A binder for this site has to cover exposed aromatic and aliphatic side chains while also accommodating the charged and polar groups scattered among them. Burying a greasy surface is generally favorable, but taking water away from a polar group costs energy unless a new partner replaces it. The target is a TPR_REGION domain-containing protein from Anisakis simplex, and the binder is a helical miniprotein of 92 residues. All the structures and binding effects described here are computed, and none has been measured.

Target sequence: MSEPYRDPWLDYKAILDSMKKKFLKKPNYSQALADFNKLALRFKDEDCDQYAAMCYYQMAKIYEETDDWLMQYRHLLKAARLFKQDEEKSHNKTLGNLNHMQDCYNHAVQLIYDHGSQWEAGLHTTELANALRTFDRPDLALQYHVRGRSQL

Starting binder: MDEEDEEDEEREEEEALRDFFMQLDARYRYYARQLARFKEKGYSPEVIAEARAQFEDTLQELLADQPNLSPSQIELAKAKVLEVLALAARLD

In the starting model, the binder's first helix runs across target Trp9, Tyr51, Met54, Phe83 and His100, while its second helix lies against the stretch from target Tyr5 to Leu10. Each trial alters the binder and is compared with the reference, meaning the best design so far, beginning with this one.

Trial 1 changes Gln54 to Arg in the second helix, and predicted binding is reduced. The glutamine lies along target Tyr5, Arg6 and Asp7 and hydrogen bonds to the backbone of Asp7, whereas the arginine keeps only the Tyr5 contact. Giving up that close fit, with no salt bridge in return, probably accounts for the loss.

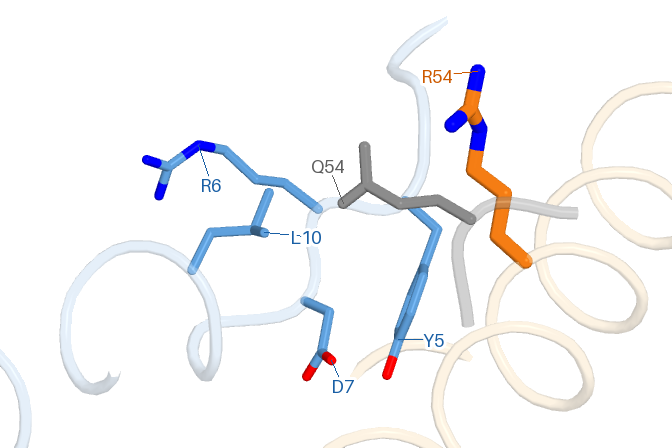
Binder Gln54 to Arg near target Tyr5, Arg6 and Asp7, with the old side chain in gray, the new one in orange and target residues in blue. In every panel, a dashed line is a polar contact in that particular model; the description keeps to bonds found in a majority of the models.

Trial 2 changes Tyr43 to Ala in a binder loop, which reduces predicted binding. The tyrosine only grazes target Met1, and the alanine has no lasting contact. Some contacts shift along the first helix, but the local ones do not explain the result.

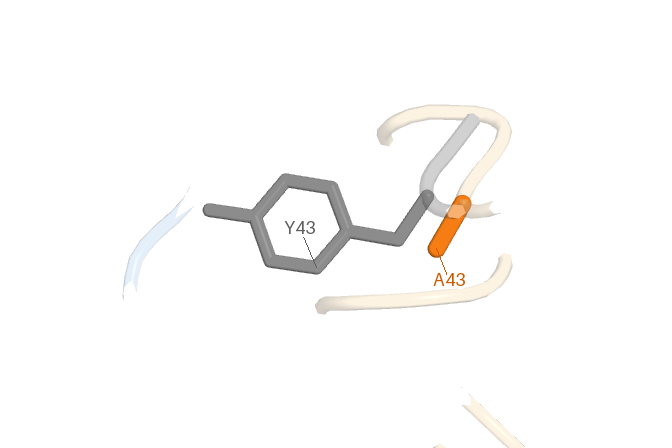
Binder Tyr43 to Ala, with the old binder overlaid on the new pose and no target residue near enough to draw.

In trial 3, Arg29 to Phe in the first helix gives reduced predicted binding. The arginine forms salt bridges with target Asp86 and Glu87, while the ring rests against target Gln50 and Thr94. These neighbors are polar, so a side chain unable to hydrogen bond is likely a poor match.

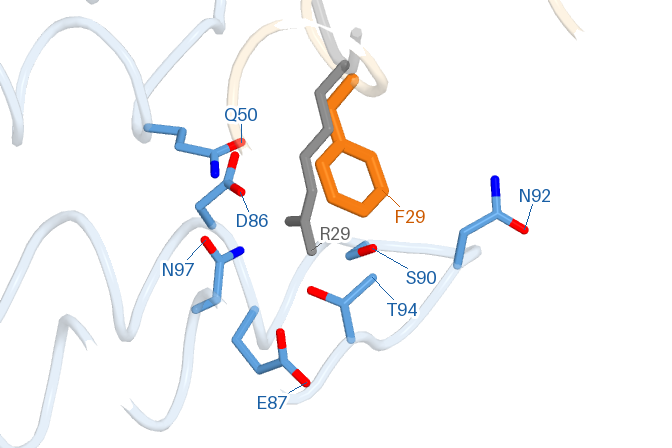
Binder Arg29 to Phe among target Gln50, Asp86, Glu87 and Thr94.

Trial 4 changes Arg27 to Met, also in the first helix, and predicted binding is improved. The arginine pairs with target Asp7 and touches Trp9 and Tyr51; the methionine retains only Trp9. A flexible, nonpolar side chain may suit that indole ring better than a charged one, and an exposed salt bridge is often worth little. Binder residues 25 and 29 also gain hydrogen bonds to target Thr94, although binder Gln54 and Thr58 lose theirs to Asp7. Met27 is carried into the new reference.

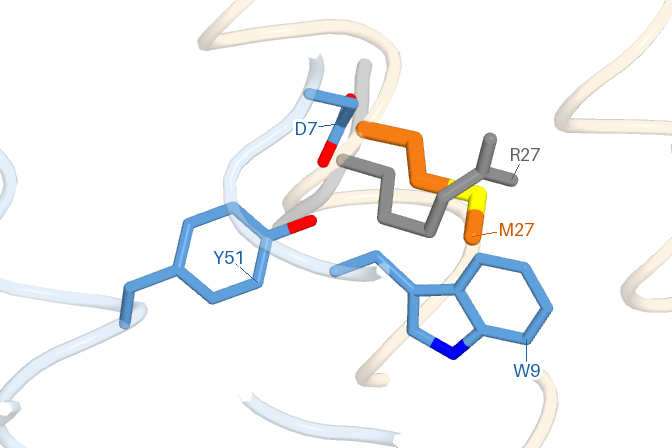
Binder Arg27 to Met beside target Asp7, Trp9 and Tyr51.

Trial 5 combines Ala26 to Val with Arg29 to Asn, and the pair improves predicted binding. Valine meets the same target residues as alanine, Gln50, Tyr51 and Met54, and presumably fills the space between them more fully. Asparagine gives up the salt bridges to target Asp86 and Glu87, but nestles against Gln50, Thr94 and Leu95, hydrogen bonding to Gln50 and the Leu95 backbone. Either change could be responsible, and both join the reference.

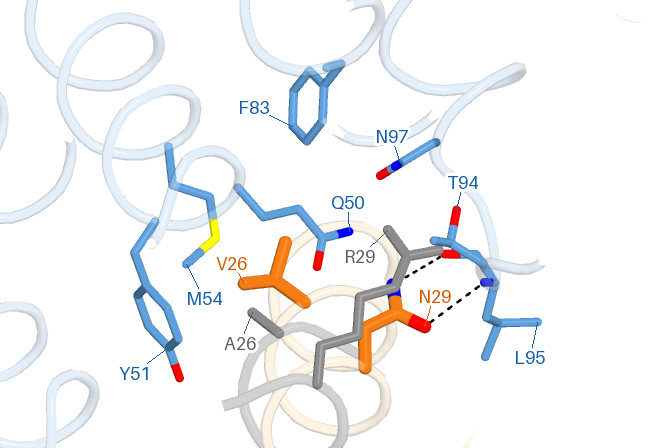
Binder Ala26 to Val and Arg29 to Asn with target Gln50, Tyr51, Met54, Thr94 and Leu95.

Trial 6 pairs Asp25 to Val with Tyr30 to Glu in the first helix. Predicted binding is greatly reduced. Valine stays beside target His100 but cannot reproduce the aspartate's hydrogen bond to it. At position 30, a ring covering target Tyr5, Pro8 and Tyr51 gives way to a carboxylate that keeps Tyr51 and hydrogen bonds to Gln50, but sits near the like charge of Asp86. Both changes look costly, and this trial cannot separate them.

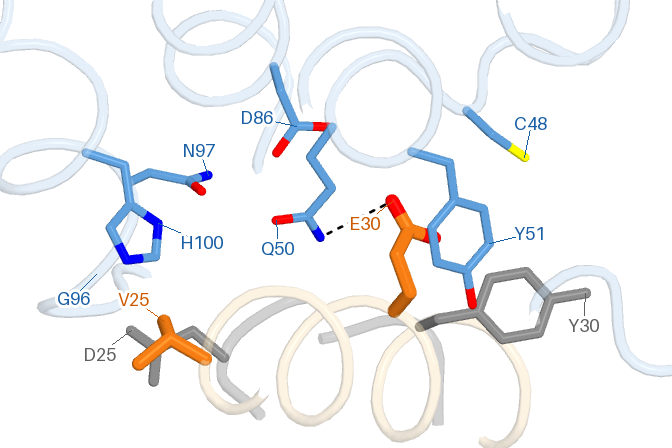
Binder Asp25 to Val and Tyr30 to Glu near target Gln50, Tyr51, Asp86 and His100.

With Tyr43 to Ala and Ala51 to Met in trial 7, predicted binding is essentially unchanged. Neither residue at position 43 holds a steady contact here, while the methionine reaches from the second helix to target Tyr5. That added contact might offset a cost of losing the tyrosine, or both changes might be neutral in this background. Neither is kept.

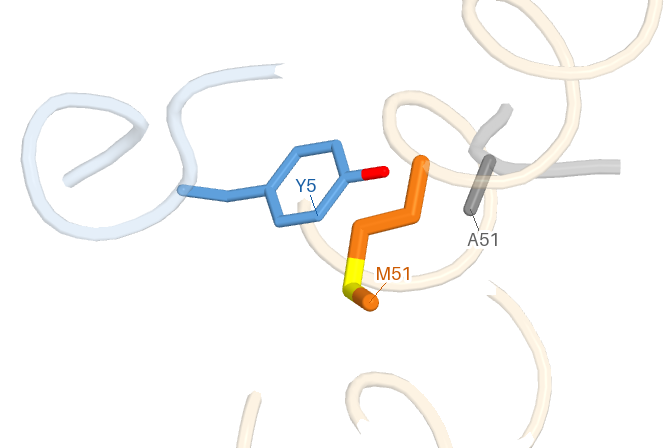
Binder Ala51 to Met next to target Tyr5.

Trial 8 changes Val26 to Asn and Asn29 to Arg, and predicted binding falls sharply. Asn26 puts a polar amide against target Trp9, Tyr51 and Met54, where it finds no hydrogen bond. Arg29 touches only target Thr94, losing the bonds to Gln50 and the Leu95 backbone without recovering its original salt bridges. The result suggests that the nonpolar and small polar side chains are needed where the reference has them, though it does not say which matters more.

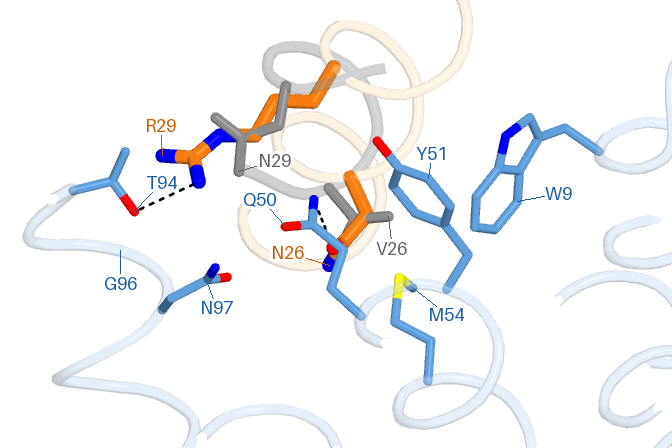
Binder Val26 to Asn and Asn29 to Arg among target Trp9, Gln50, Tyr51, Met54 and Thr94.

Trial 9, Phe21 to Glu in the first helix, leaves predicted binding about the same. Both side chains merely brush target His100, which is probably why such a different chemistry is tolerated. The reference keeps its phenylalanine.

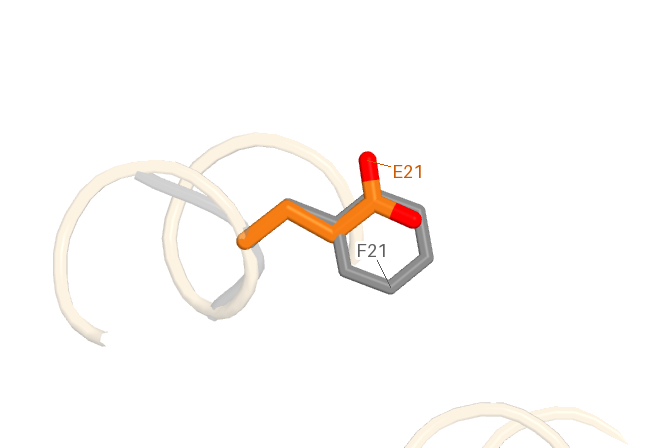
Binder Phe21 to Glu, with no target residue close enough to be shown.

Trial 10 changes Asn29 to Asp, and predicted binding is reduced. The shape is nearly identical, but aspartate lacks the amide's hydrogen bond donor and carries a negative charge. It loses the bonds to target Gln50 and the Leu95 backbone, bonds to Tyr51 instead, and lies close to Asp86. Since Val26 is still present, this shows that position 29 matters in its own right, probably through both hydrogen bonding and charge.

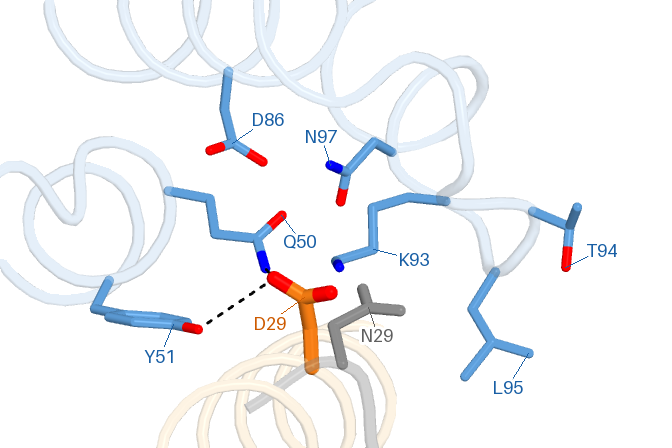
Binder Asn29 to Asp near target Gln50, Tyr51, Asp86 and Leu95.

In trial 11, Phe21 to Tyr together with Gln23 to Glu reduces predicted binding. Tyrosine makes fuller contact with target His100, and glutamate preserves the glutamine's contacts with target Trp9, Tyr12 and Met54, including the hydrogen bond to Tyr12. Nothing at either position explains the decline. It may reflect a loosening around target Leu95, which loses contacts with binder Asp25, Tyr28 and Asn29.

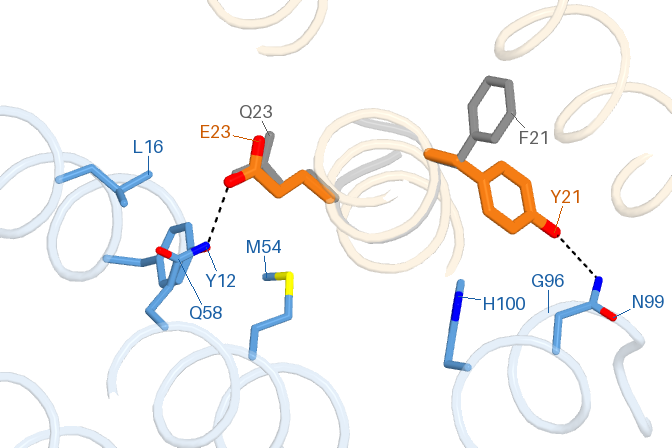
Binder Phe21 to Tyr and Gln23 to Glu with target Tyr12, Met54 and His100.

Trial 12 makes the changes Arg33 to Asn and Lys80 to Met, and predicted binding is much reduced. From the first helix, the arginine forms a salt bridge with target Asp86 and a hydrogen bond with Ser90; the shorter asparagine only skims Asn92. Lys80, in the third helix, has just a glancing contact with target Leu95, and the methionine has no steady one. Losing the arginine is the likelier cause, but it is not tested alone.

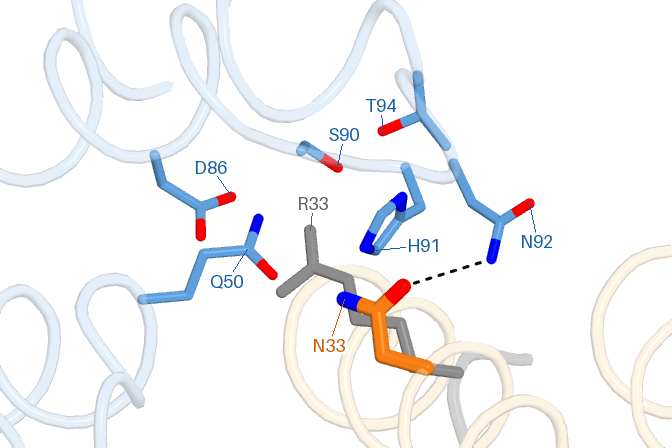
Binder Arg33 to Asn near target Asp86, Ser90 and Asn92.

Trial 13 changes Asp25 to Ile, with a large reduction in predicted binding. Isoleucine still touches target Leu95 but loses His100, hydrogen bond included, and binder Tyr28 and Asn29 no longer rest against Leu95. This single change suggests that the valine in trial 6 could have been damaging too. Despite the neighboring leucine, the position appears to need a polar partner for the histidine.

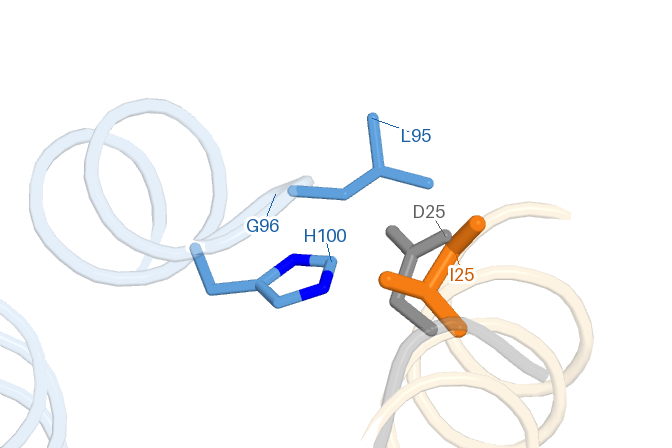
Binder Asp25 to Ile beside target Leu95, Gly96 and His100.

For Thr58 to Asn in the second helix, trial 14, predicted binding is improved. Both residues lie against target Trp9, so the direct contacts offer no clear explanation. Nearby, binder Gln23 switches its hydrogen bond from target Tyr12 to Trp9, and binder Tyr30 and Tyr31 gain contact with target Asp7 and Tyr5, respectively. The benefit may come from this resettling. Asn58 becomes part of the reference.

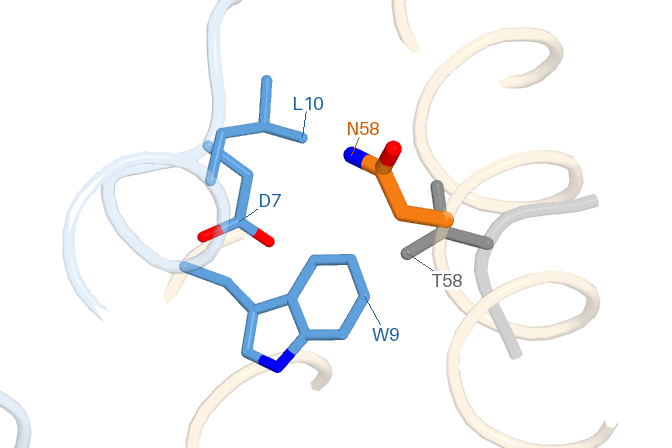
Binder Thr58 to Asn with target Asp7, Trp9 and Leu10.

Trial 15 couples Tyr30 to His with Gln54 to Arg, and predicted binding is effectively unchanged. The smaller ring keeps target Pro8 and Tyr51 but loses Tyr5, Asp7 and a hydrogen bond to the Arg6 backbone. Arg54 touches target Asp7 in place of Tyr5. Unlike in trial 1, Gln54 has no backbone hydrogen bond to lose, which may make it easier to replace, although the two changes could also offset each other. Neither is adopted.

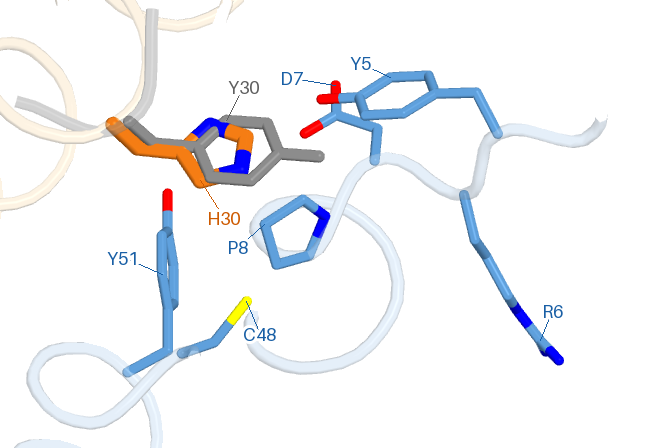
Binder Tyr30 to His near target Tyr5, Arg6, Asp7, Pro8 and Tyr51.

Trial 16 changes Gln23 to Glu alone, and predicted binding holds level. Both residues hydrogen bond to target Trp9 and lie against Tyr12 and Met54, consistent with either one accepting a bond from the indole. This points toward Tyr21, or the combination, as the trouble in trial 11, though the reference has changed since then. Gln23 stays.

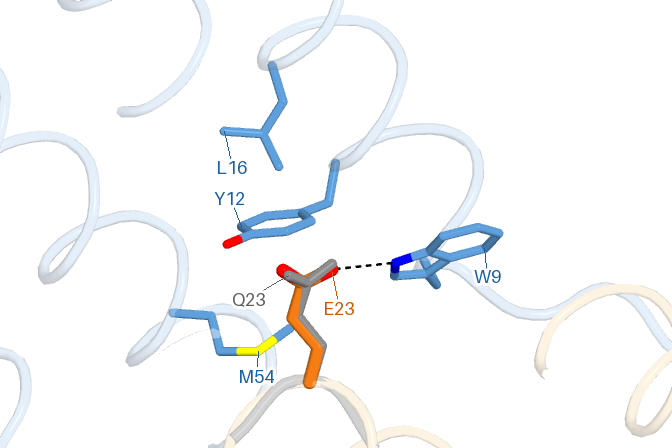
Binder Gln23 to Glu among target Trp9, Tyr12 and Met54.

The best design overall is the one from trial 14, carrying Ala26 to Val, Arg27 to Met, Arg29 to Asn and Thr58 to Asn. Its predicted binding is greatly improved over the start, and its interface is modelled with confidence.

Final binder: MDEEDEEDEEREEEEALRDFFMQLDVMYNYYARQLARFKEKGYSPEVIAEARAQFEDNLQELLADQPNLSPSQIELAKAKVLEVLALAARLD

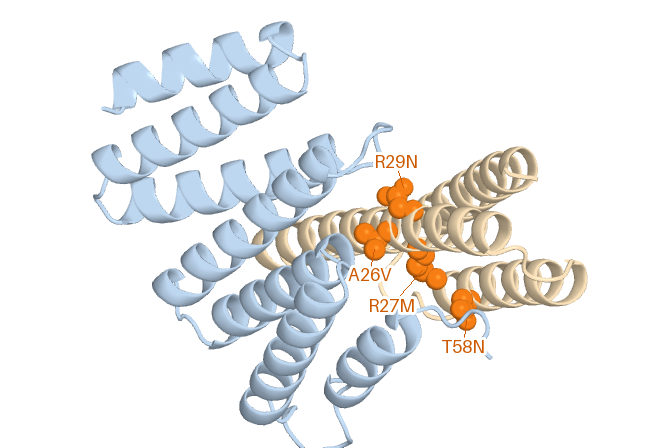
The whole final complex, with the target in pale blue, the binder in pale orange and the side chains that differ from the start as orange spheres.

The predictions favor a first helix with a nonpolar center and specific polar partners beside it. In the center, binder Val26 fits against target Tyr51 and Met54, and Met27 covers Trp9. Binder Met22, never varied, covers target Met54, Tyr57, Phe83 and His100. Alongside, the models prefer aspartate at binder position 25 for target His100, and a small neutral amide at 29 for target Gln50 and the Leu95 backbone. Paired changes suggest keeping an arginine at 33 to reach target Asp86, and a ring at 30 over target Pro8 and Tyr51. In the second helix, asparagine is favored over threonine at 58, beside target Trp9. Binder position 23 accepts glutamine or glutamate, and 21 tolerates glutamate.

The changes to avoid, according to these predictions, are a branched nonpolar residue at binder position 25 and a bulky ring or negative charge at 29. With less certainty, they also include a polar residue at 26, an acid at 30 and a short side chain at 33. Salt bridges need to be judged individually, since the best design gives up those from binder positions 27 and 29 and is still predicted to bind far better than the start.